# Substitutions in a minibinder against a Blastocystis DNA-binding family protein

A leucine sits at the heart of this site, between a glutamine-rich stretch of helix and a hydrophobic patch bordered by a loop. It belongs to the target, a double-stranded DNA-binding family protein from Blastocystis.

Target sequence, possibly a single domain: MAGMQNQQQAKEQQQAQEEARKKLLHSLIDTEARARLGRIALVDPAKARSIEDRIIVLAQQGNIGTVTDAQVKAILEGMDTAAHTTVTIKRTKNFDDDDDDIDDDF

Starting 68-residue minibinder: SSEEKLEELLRKLREQEEAIEEAKKELEKAEKEQKENGEGKSAVIRALLRYYLANQKYLQIQAEIENQ

The two are predicted to dock like this:
């Protein structure tokens, strides 16, 4: 009985946490931004959650103004640019005659 | 000792339960005032954030207790 009650309480607390997260994000972001996040979540749920986490961190820092669609796009583009740079570096390194060019290794 | 550490974590957990309840009351108050006055969106957001963070800390302490 106590073990099942403890599991039930933990499950309820986790549900309360997720409900609070949803309410918080709904208050922090406008309708168009939320629609964009929904579309991102369909393709890459982890990326959508990362954008949400960044919004919550900004709110913790005092930035509680409404997050617009343009701001969500900027956050996403920043993530995609960093990922592209990382992938490009890895691809260049795999075929990287430039790094193996002795001219630059001086 | 590990018994002292566990008792401290349990005390912190009880303190977080009280913090969650207080944040929930502040959230309900802020939400009621927003509905009645049409103002105070910032107060609602701050109360929601406080409530969310208190819940998060509660879960973190609970996980730490499980690791003892």
């Amino acid at each position: 009985m106590a073990g099942m009650q403890n599991q039930q309480q933990a499950k309820e607390q986790q549900q309360a946490q997720e409900e609070a997260r949803k309410k918080l994000l709904h208050s922090l972001i406008d309708t168009e931004a939320r629609a964009r996040l929904g579309r991102i979540a369909l393709v890459d749920p982890a990326k959508a959650r990362s954008i949400e986490d960044r919004i919550i961190v900004l709110a913790q820092q005092g930035n509680i103004g409404t997050v617009t669609d343009a701001q969500v796009k900027a956050i996403l583009e920043g993530m995609d640019t960093a990922a592209h740079t990382t992938v490009t570096i890895k691809r260049t390194k795999n075929f990287d005659d430039d790094d193996d060019d002795i001219d630059d290794d001086f | 000792s590990s018994e002292e550490k566990l008792e401290e974590l349990l005390r912190k957990l009880r303190e977080q339960e009280e913090a969650i309840e207080e944040a929930k009351k502040e959230l309900e108050k802020a939400e009621k005032e927003q509905k009645e006055n049409g103002e105070g969106k910032s107060a609602v957001i701050r109360a929601l954030l406080r409530y969310y963070l208190a819940n998060q800390k509660y879960l973190q302490i609970q996980a730490e207790i499980e690791n003892q």

All structures and binding effects here are computed predictions, and experiments might show otherwise.

The binder lays its second helix across target Leu24, with its first helix alongside. Substitutions are always in the binder. Each variant is built on the baseline, the best design so far, and is carried forward only if it improves on it.

## 1. Ile45→Thr/Tyr52→Phe/Gln56→Ile

Ile45 rests against target Ser27, Leu28 and Ile64. Tyr52 lies over target Leu24 and hydrogen-bonds to Arg21, while Gln56 makes a backbone hydrogen bond with target Gln17. Predicted verdict: impaired binder.

Thr45 gains a hydrogen bond to target Ser27, but Phe52 and binder Ile56 offer only packing. Losing the original hydrogen bonds may outweigh that gain.

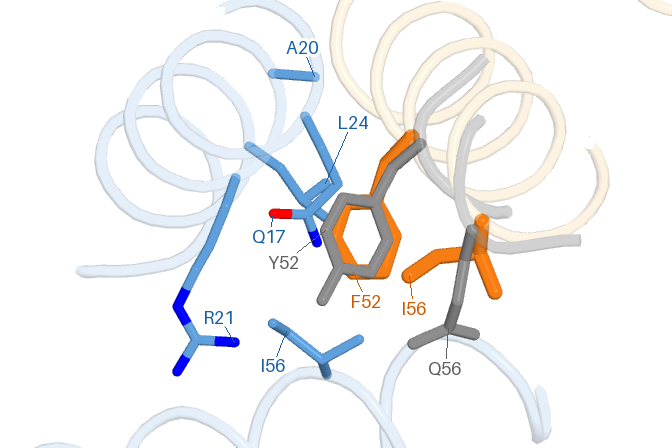
Tyr52→Phe/Gln56→Ile, with old side chains gray, new ones orange, and target residues including Gln17 and Arg21 blue. Dashes in these pictures mark polar contacts in a single prediction; the text counts only contacts that most of the models share.

## 2. Leu48→Gln/Tyr51→Trp/Gln56→Ser

Leu48 contacts target Lys23 and Leu24, Tyr51 meets target Ala20, and Gln56 bonds with target Gln17. Grafting these substitutions onto the baseline leaves its predicted grip about the same.

Gln48 and Ser56 hydrogen-bond to target Ser27 and Gln17 respectively, and Trp51 stays on Ala20. Polar contacts may offset the lost leucine packing.

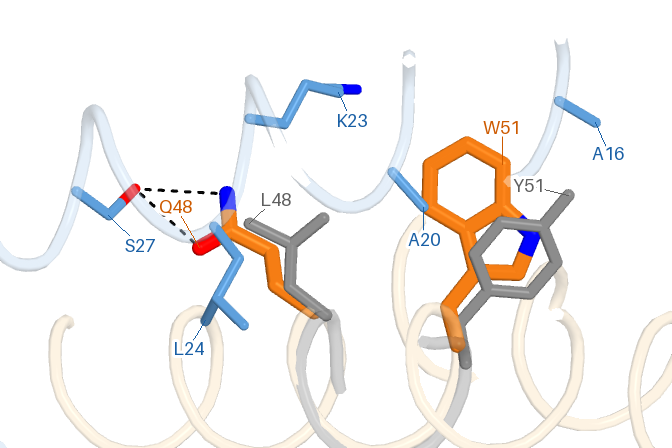
Leu48→Gln/Tyr51→Trp beside target Ala20, Leu24 and Ser27.

## 3. Leu49→Ala/Leu59→Met

Leu49 nestles among target Leu24, Ala59 and Gln60, and Leu59 spans target Gln13, Gln14 and Gln17. This form is predicted to grip far less tightly.

Both replacements keep their neighbours, but the binder loses contact with target Ile64 and its salt bridge to Lys23. Alanine may underfill the patch and shift the helix.

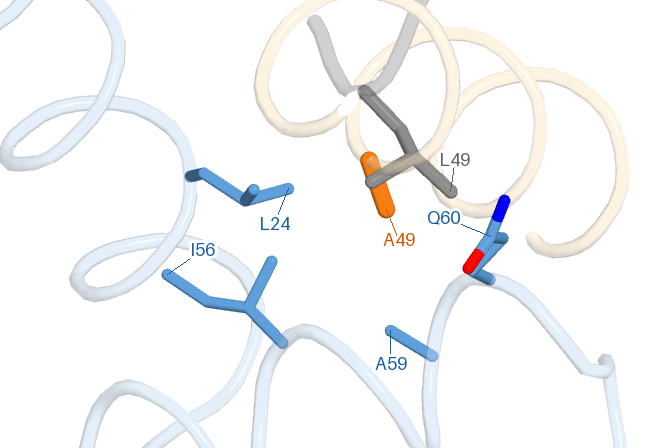
Leu49→Ala among target Leu24, Ala59 and Gln60.

## 4. Lys25→Arg/Asn55→Ala/Gln62→Tyr

Lys25 has no stable target contact, Asn55 hydrogen-bonds to target Gln13, and Gln62 grazes target Ala10. Computed verdict: roughly equivalent binder.

Tyr62 reaches target Asn6, Gln7 and Ala10. This may balance the loss of Asn55's hydrogen bond and of the salt bridge to target Lys23.

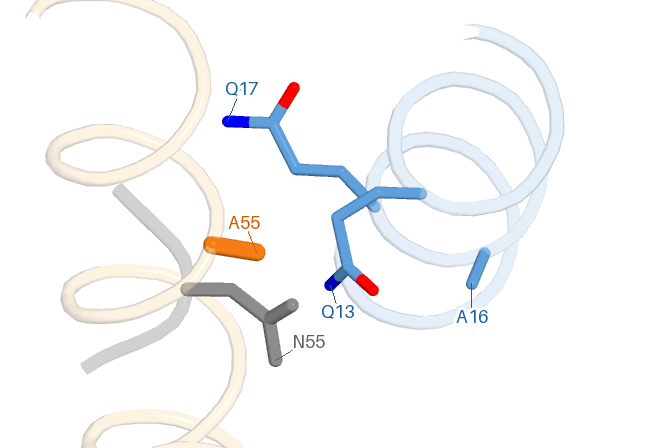
Asn55→Ala beside target Gln13, Ala16 and Gln17.

## 5. Ile20→Met/Ile45→Leu/Leu48→Phe

Ile20 brushes target Gln13, while Ile45 and Leu48 cover the patch around target Leu24 and Leu28. Adding these substitutions greatly loosens the predicted grip.

No reliable bound arrangement emerges, so contacts cannot explain the loss.

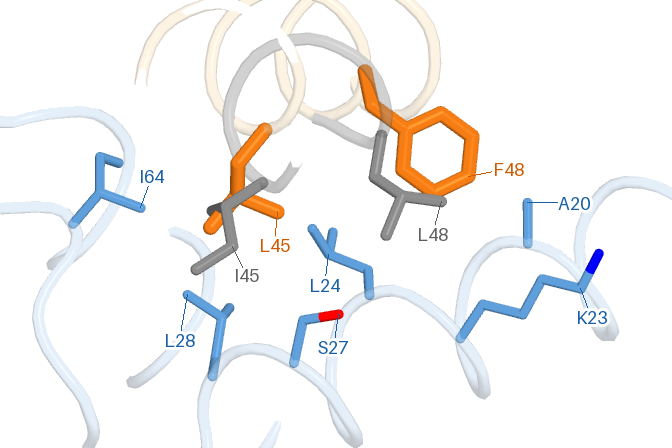
Ile45→Leu/Leu48→Phe with target Leu24, Leu28 and Ile64.

## 6. Lys41→Ile/Tyr51→Glu

Lys41 skims target Ser27 and Thr66, and Tyr51 covers target Ala20. This variant is expected to hold far less tightly.

Ile41 finds no lasting partner, and the binder loses its packing against target Ile64 and salt bridge to Lys23. Glu51 still meets target Ala20, whose methyl group probably suits a ring better than a charge.

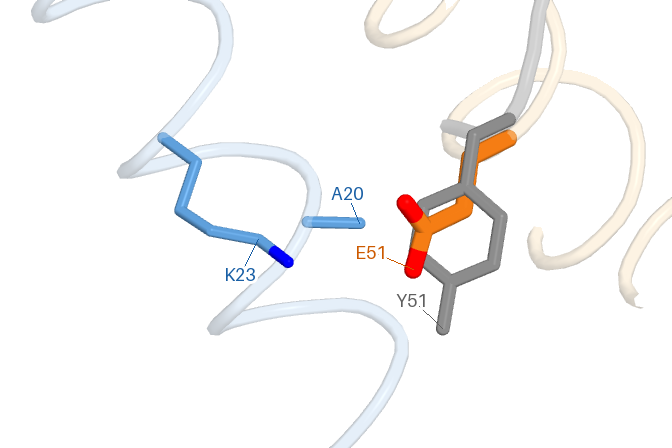
Tyr51→Glu near target Ala20 and Lys23, with the old binder overlaid on the new pose.

## 7. Lys41→Tyr/Leu49→Met/Leu53→Gln

Lys41 grazes target Ser27 and Thr66, while both leucines touch target Gln60. Modelled verdict: impaired binder.

Tyr41 only brushes Ser27. Met49 and Gln53 keep their partners, yet contact with target Ile64 disappears, suggesting that the helix seats differently.

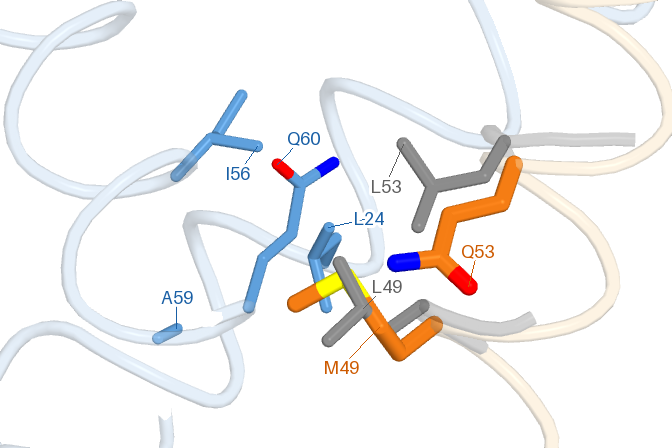
Leu49→Met/Leu53→Gln beside target Leu24, Ala59 and Gln60.

## 8. Ile20→Thr/Leu53→Ile/Leu59→Ala

Ile20 brushes target Gln13, Leu53 meets target Gln60, and Leu59 lies along the glutamine-rich helix. Grafting these in loosens the predicted grip.

Ile53 retains its contact, but Thr20 has no steady partner and binder Ala59 scarcely reaches target Gln17. Lost packing against the glutamines' methylene groups is a likely cost.

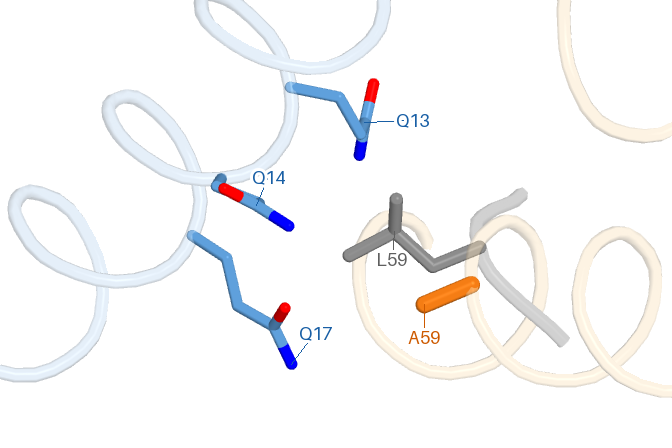
Leu59→Ala opposite target Gln13, Gln14 and Gln17.

## 9. Glu31→Asp/Arg46→Glu/Tyr58→Trp

Glu31 forms the salt bridge to target Lys23, Arg46 leans on target Ile64, and Tyr58 meets target Gln13. This form is predicted to grip about as tightly.

The shorter Asp31 loses the bridge and Glu46 hardly reaches Ile64. Trp58 spreads onto target Gln9 and Ala10, perhaps compensating.

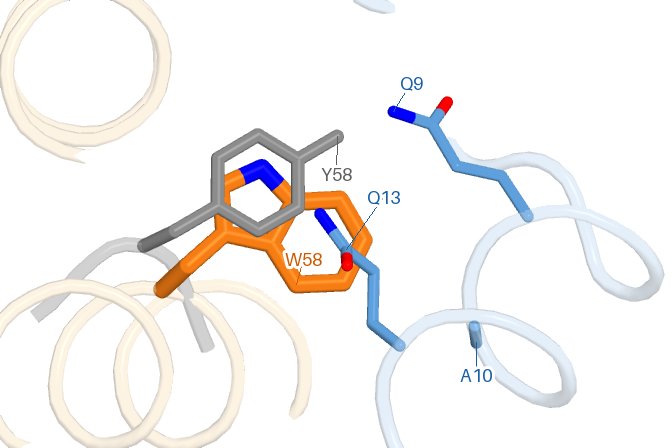
Tyr58→Trp beside target Gln9, Ala10 and Gln13.

## 10. Ile45→Met/Leu49→Ile/Gln56→Ala

Ile45 and Leu49 cover the hydrophobic patch, and Gln56 bonds with target Gln17. Predicted verdict: greatly impaired binder.

Met45 keeps its neighbours, Ile49 loses target Gln60, and Ala56 only grazes Gln17. Isoleucine branches closer to the backbone than leucine and may fit poorly, though its effect is not isolated.

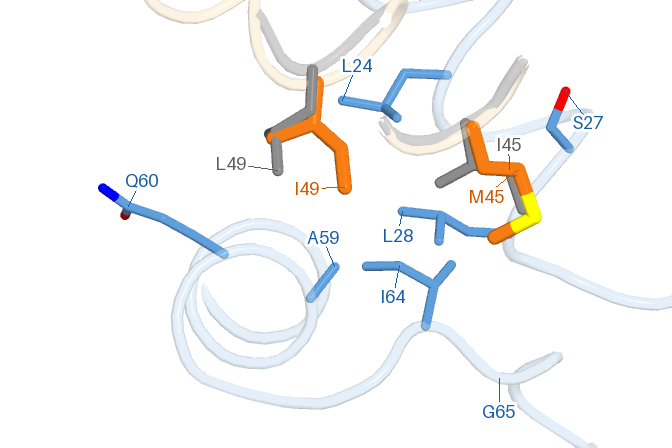
Leu49→Ile/Ile45→Met among target Leu24, Leu28, Gln60 and Ile64.

## 11. Tyr52→His/Asn55→Thr/Gln62→Trp

Tyr52 and Asn55 hydrogen-bond to target Arg21 and Gln13 respectively, and Gln62 skims target Ala10. These substitutions weaken the baseline's modelled hold.

Both bonds vanish, as does packing against target Gln60. Trp62 adds contact with target Asn6, Gln7 and Ala10, apparently too little to compensate.

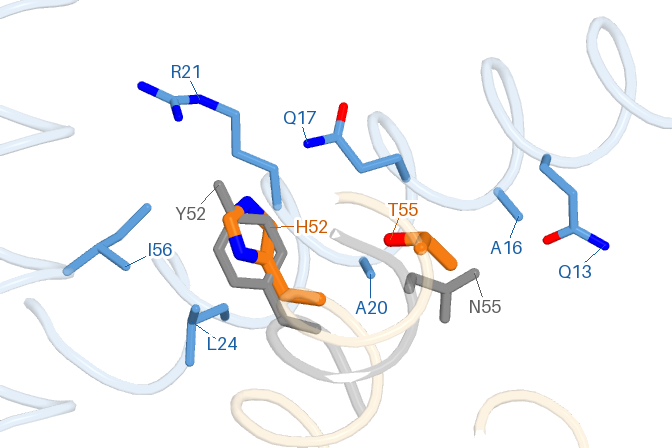
Tyr52→His/Asn55→Thr near target Gln13, Gln17 and Arg21.

## 12. Leu48→Val/Leu49→Phe

Both leucines press against target Leu24. This variant is expected to grip far less tightly.

The replacements keep their neighbours, but the binder loses target Ile64 and the hydrogen bond to Arg21. The bulky Phe49 may push the helix out of position.

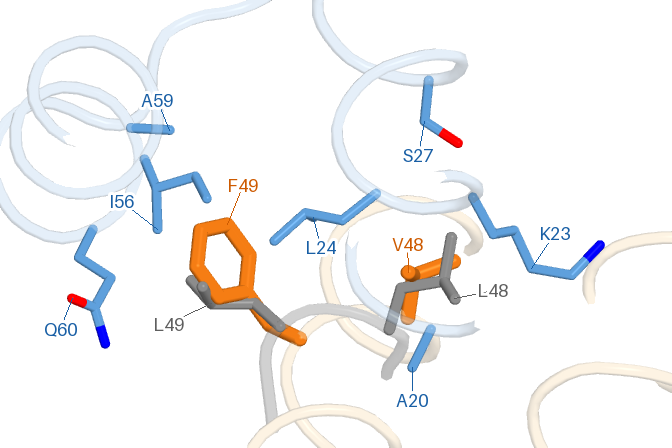
Leu48→Val/Leu49→Phe around target Lys23, Leu24 and Gln60.

## 13. Tyr52→Asp/Leu59→Ser

Tyr52 touches target Gln17, Ala20, Arg21, Leu24 and Ile56, and Leu59 covers the adjacent glutamines. Computed verdict: severely impaired binder.

The binder cannot be placed with confidence. Small polar side chains probably remove too much packing surface.

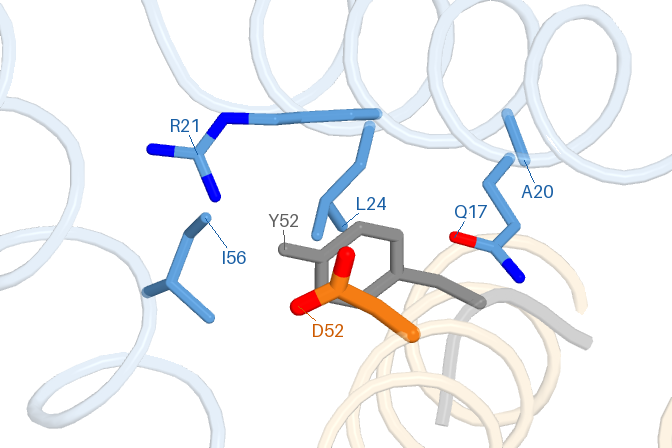
Tyr52→Asp with target Arg21, Leu24 and Ile56.

## 14. Glu31→Tyr/Ile45→Leu/Tyr52→Arg

Glu31 pairs with target Lys23, Ile45 meets target Leu28, and Tyr52 bonds to target Arg21. Grafting these in sharply loosens the predicted grip.

The modelled complex is uncertain. Repulsion between Arg52 and target Arg21 is plausible, but either other substitution could contribute.

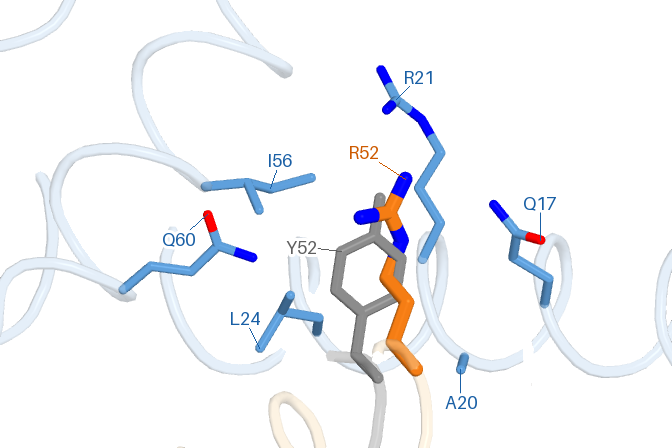
Tyr52→Arg with target Gln17, Arg21 and Leu24.

## 15. Lys41→Arg/Gln56→Lys

Lys41 grazes target Ser27 and Thr66, and Gln56 bonds with target Gln17. This form is predicted to grip more tightly, and both substitutions enter the baseline.

Arg41 hydrogen-bonds to target Thr66 and the backbone of Ser27 and Ile64, while Lys56 merely brushes Gln17. Arginine's broad, donor-rich guanidinium group probably helps by bridging the target's helix and loop.

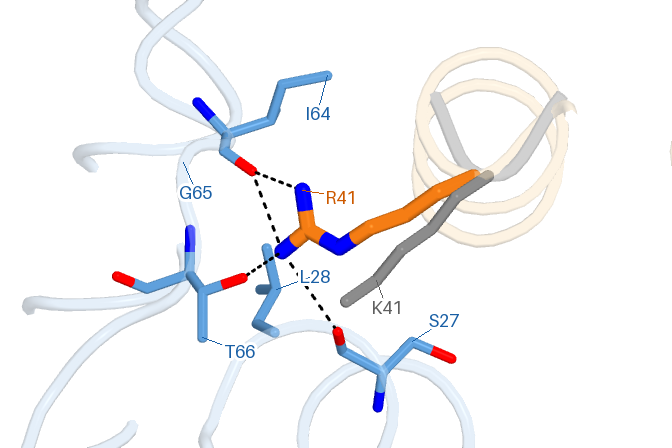
Lys41→Arg beside target Ser27, Ile64 and Thr66.

## 16. Glu31→Lys/Leu49→Pro

Glu31 pairs with target Lys23, and Leu49 sits against target Leu24, Ala59 and Gln60. Modelled verdict: greatly impaired binder.

No dependable binding geometry appears. Proline probably distorts the binding helix, and Lys31 may repel target Lys23.

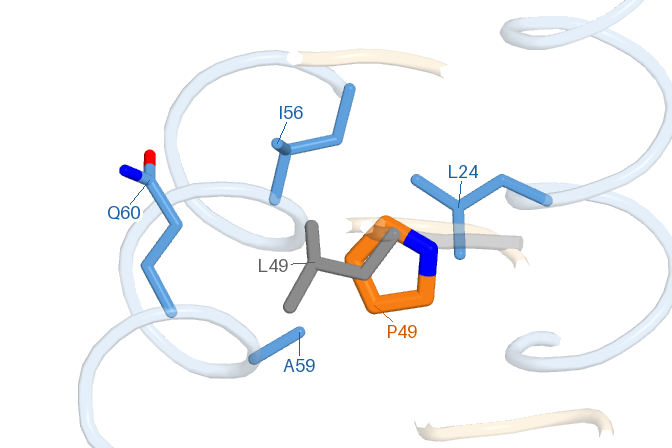
Leu49→Pro, overlaid on the baseline pose, near target Leu24, Ala59 and Gln60.

## 17. Glu17→Gln/Arg41→Leu

Glu17 skims target Gln9, and Arg41 bonds to target Ser27, Ile64 and Thr66. Adding this pair loosens the baseline's predicted grip.

Binder Gln17 remains marginal, while Leu41 has no steady contact. Leucine's side chain cannot donate hydrogen bonds, which likely explains the loss.

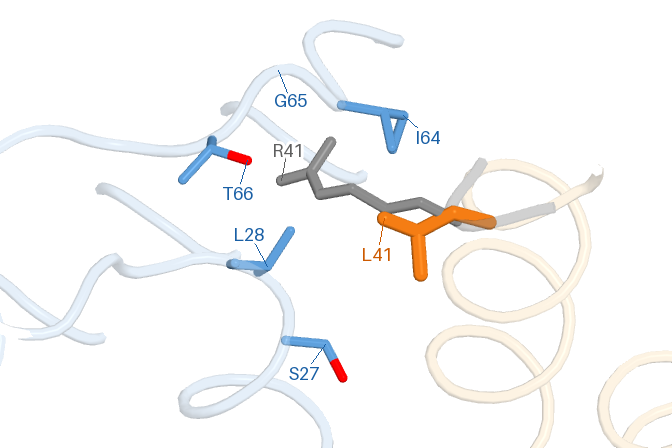
Arg41→Leu beside target Ser27, Ile64 and Thr66.

## 18. Glu17→Leu/Tyr51→Trp/Gln62→Tyr

Glu17 grazes target Gln9, Tyr51 covers target Ala20, and Gln62 has no stable partner in this baseline. This form is predicted to grip more tightly, and all three substitutions are kept.

Leu17 settles against target Gln9, Trp51 spans target Ala16, Glu19 and Ala20, and Tyr62 meets target Asn6 and Ala10. Broader packing probably outweighs Tyr52's lost contact with target Leu24. Trp51 and Tyr62 each appear in an earlier neutral variant, so the credit belongs to the combination.

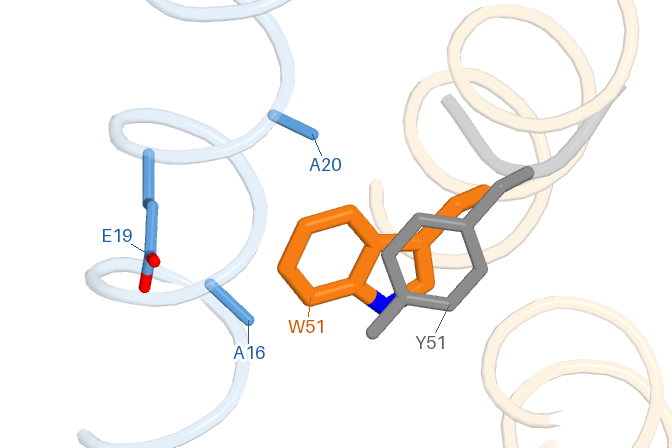
Tyr51→Trp beside target Ala16, Glu19 and Ala20.

## The resulting design

The best design overall carries Glu17→Leu/Lys41→Arg/Tyr51→Trp/Gln56→Lys/Gln62→Tyr. It is predicted to bind better than the start, with a confidently modelled interface.

Final sequence: SSEEKLEELLRKLREQLEAIEEAKKELEKAEKEQKENGEGRSAVIRALLRWYLANKKYLQIYAEIENQ

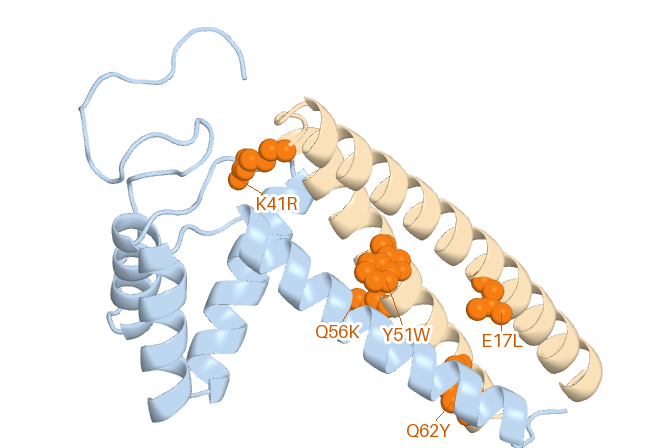
The final complex, with the target pale blue, the binder pale orange, and side chains that differ from the start as orange spheres.

## What this target wants

The predictions favor a binder core of Ile45, Leu48 and Leu49 over the patch around target Leu24, with Tyr52 supplying a ring for packing and a hydrogen bond to target Arg21. Every variant altering position 45, 49 or 52 fares worse, although each carries other substitutions too.

Around this core, they favor arginine at binder position 41 to hydrogen-bond with the target loop, and leucine at 59 against the glutamines. Aromatics at 51 and 62, together with leucine at 17, extend the packing along the target helix. The Glu31 salt bridge appears dispensable in some combinations.

The predictions argue against reshaping Leu49, shrinking Leu59, placing charge at binder positions 51 or 52, or putting proline in the binding helix.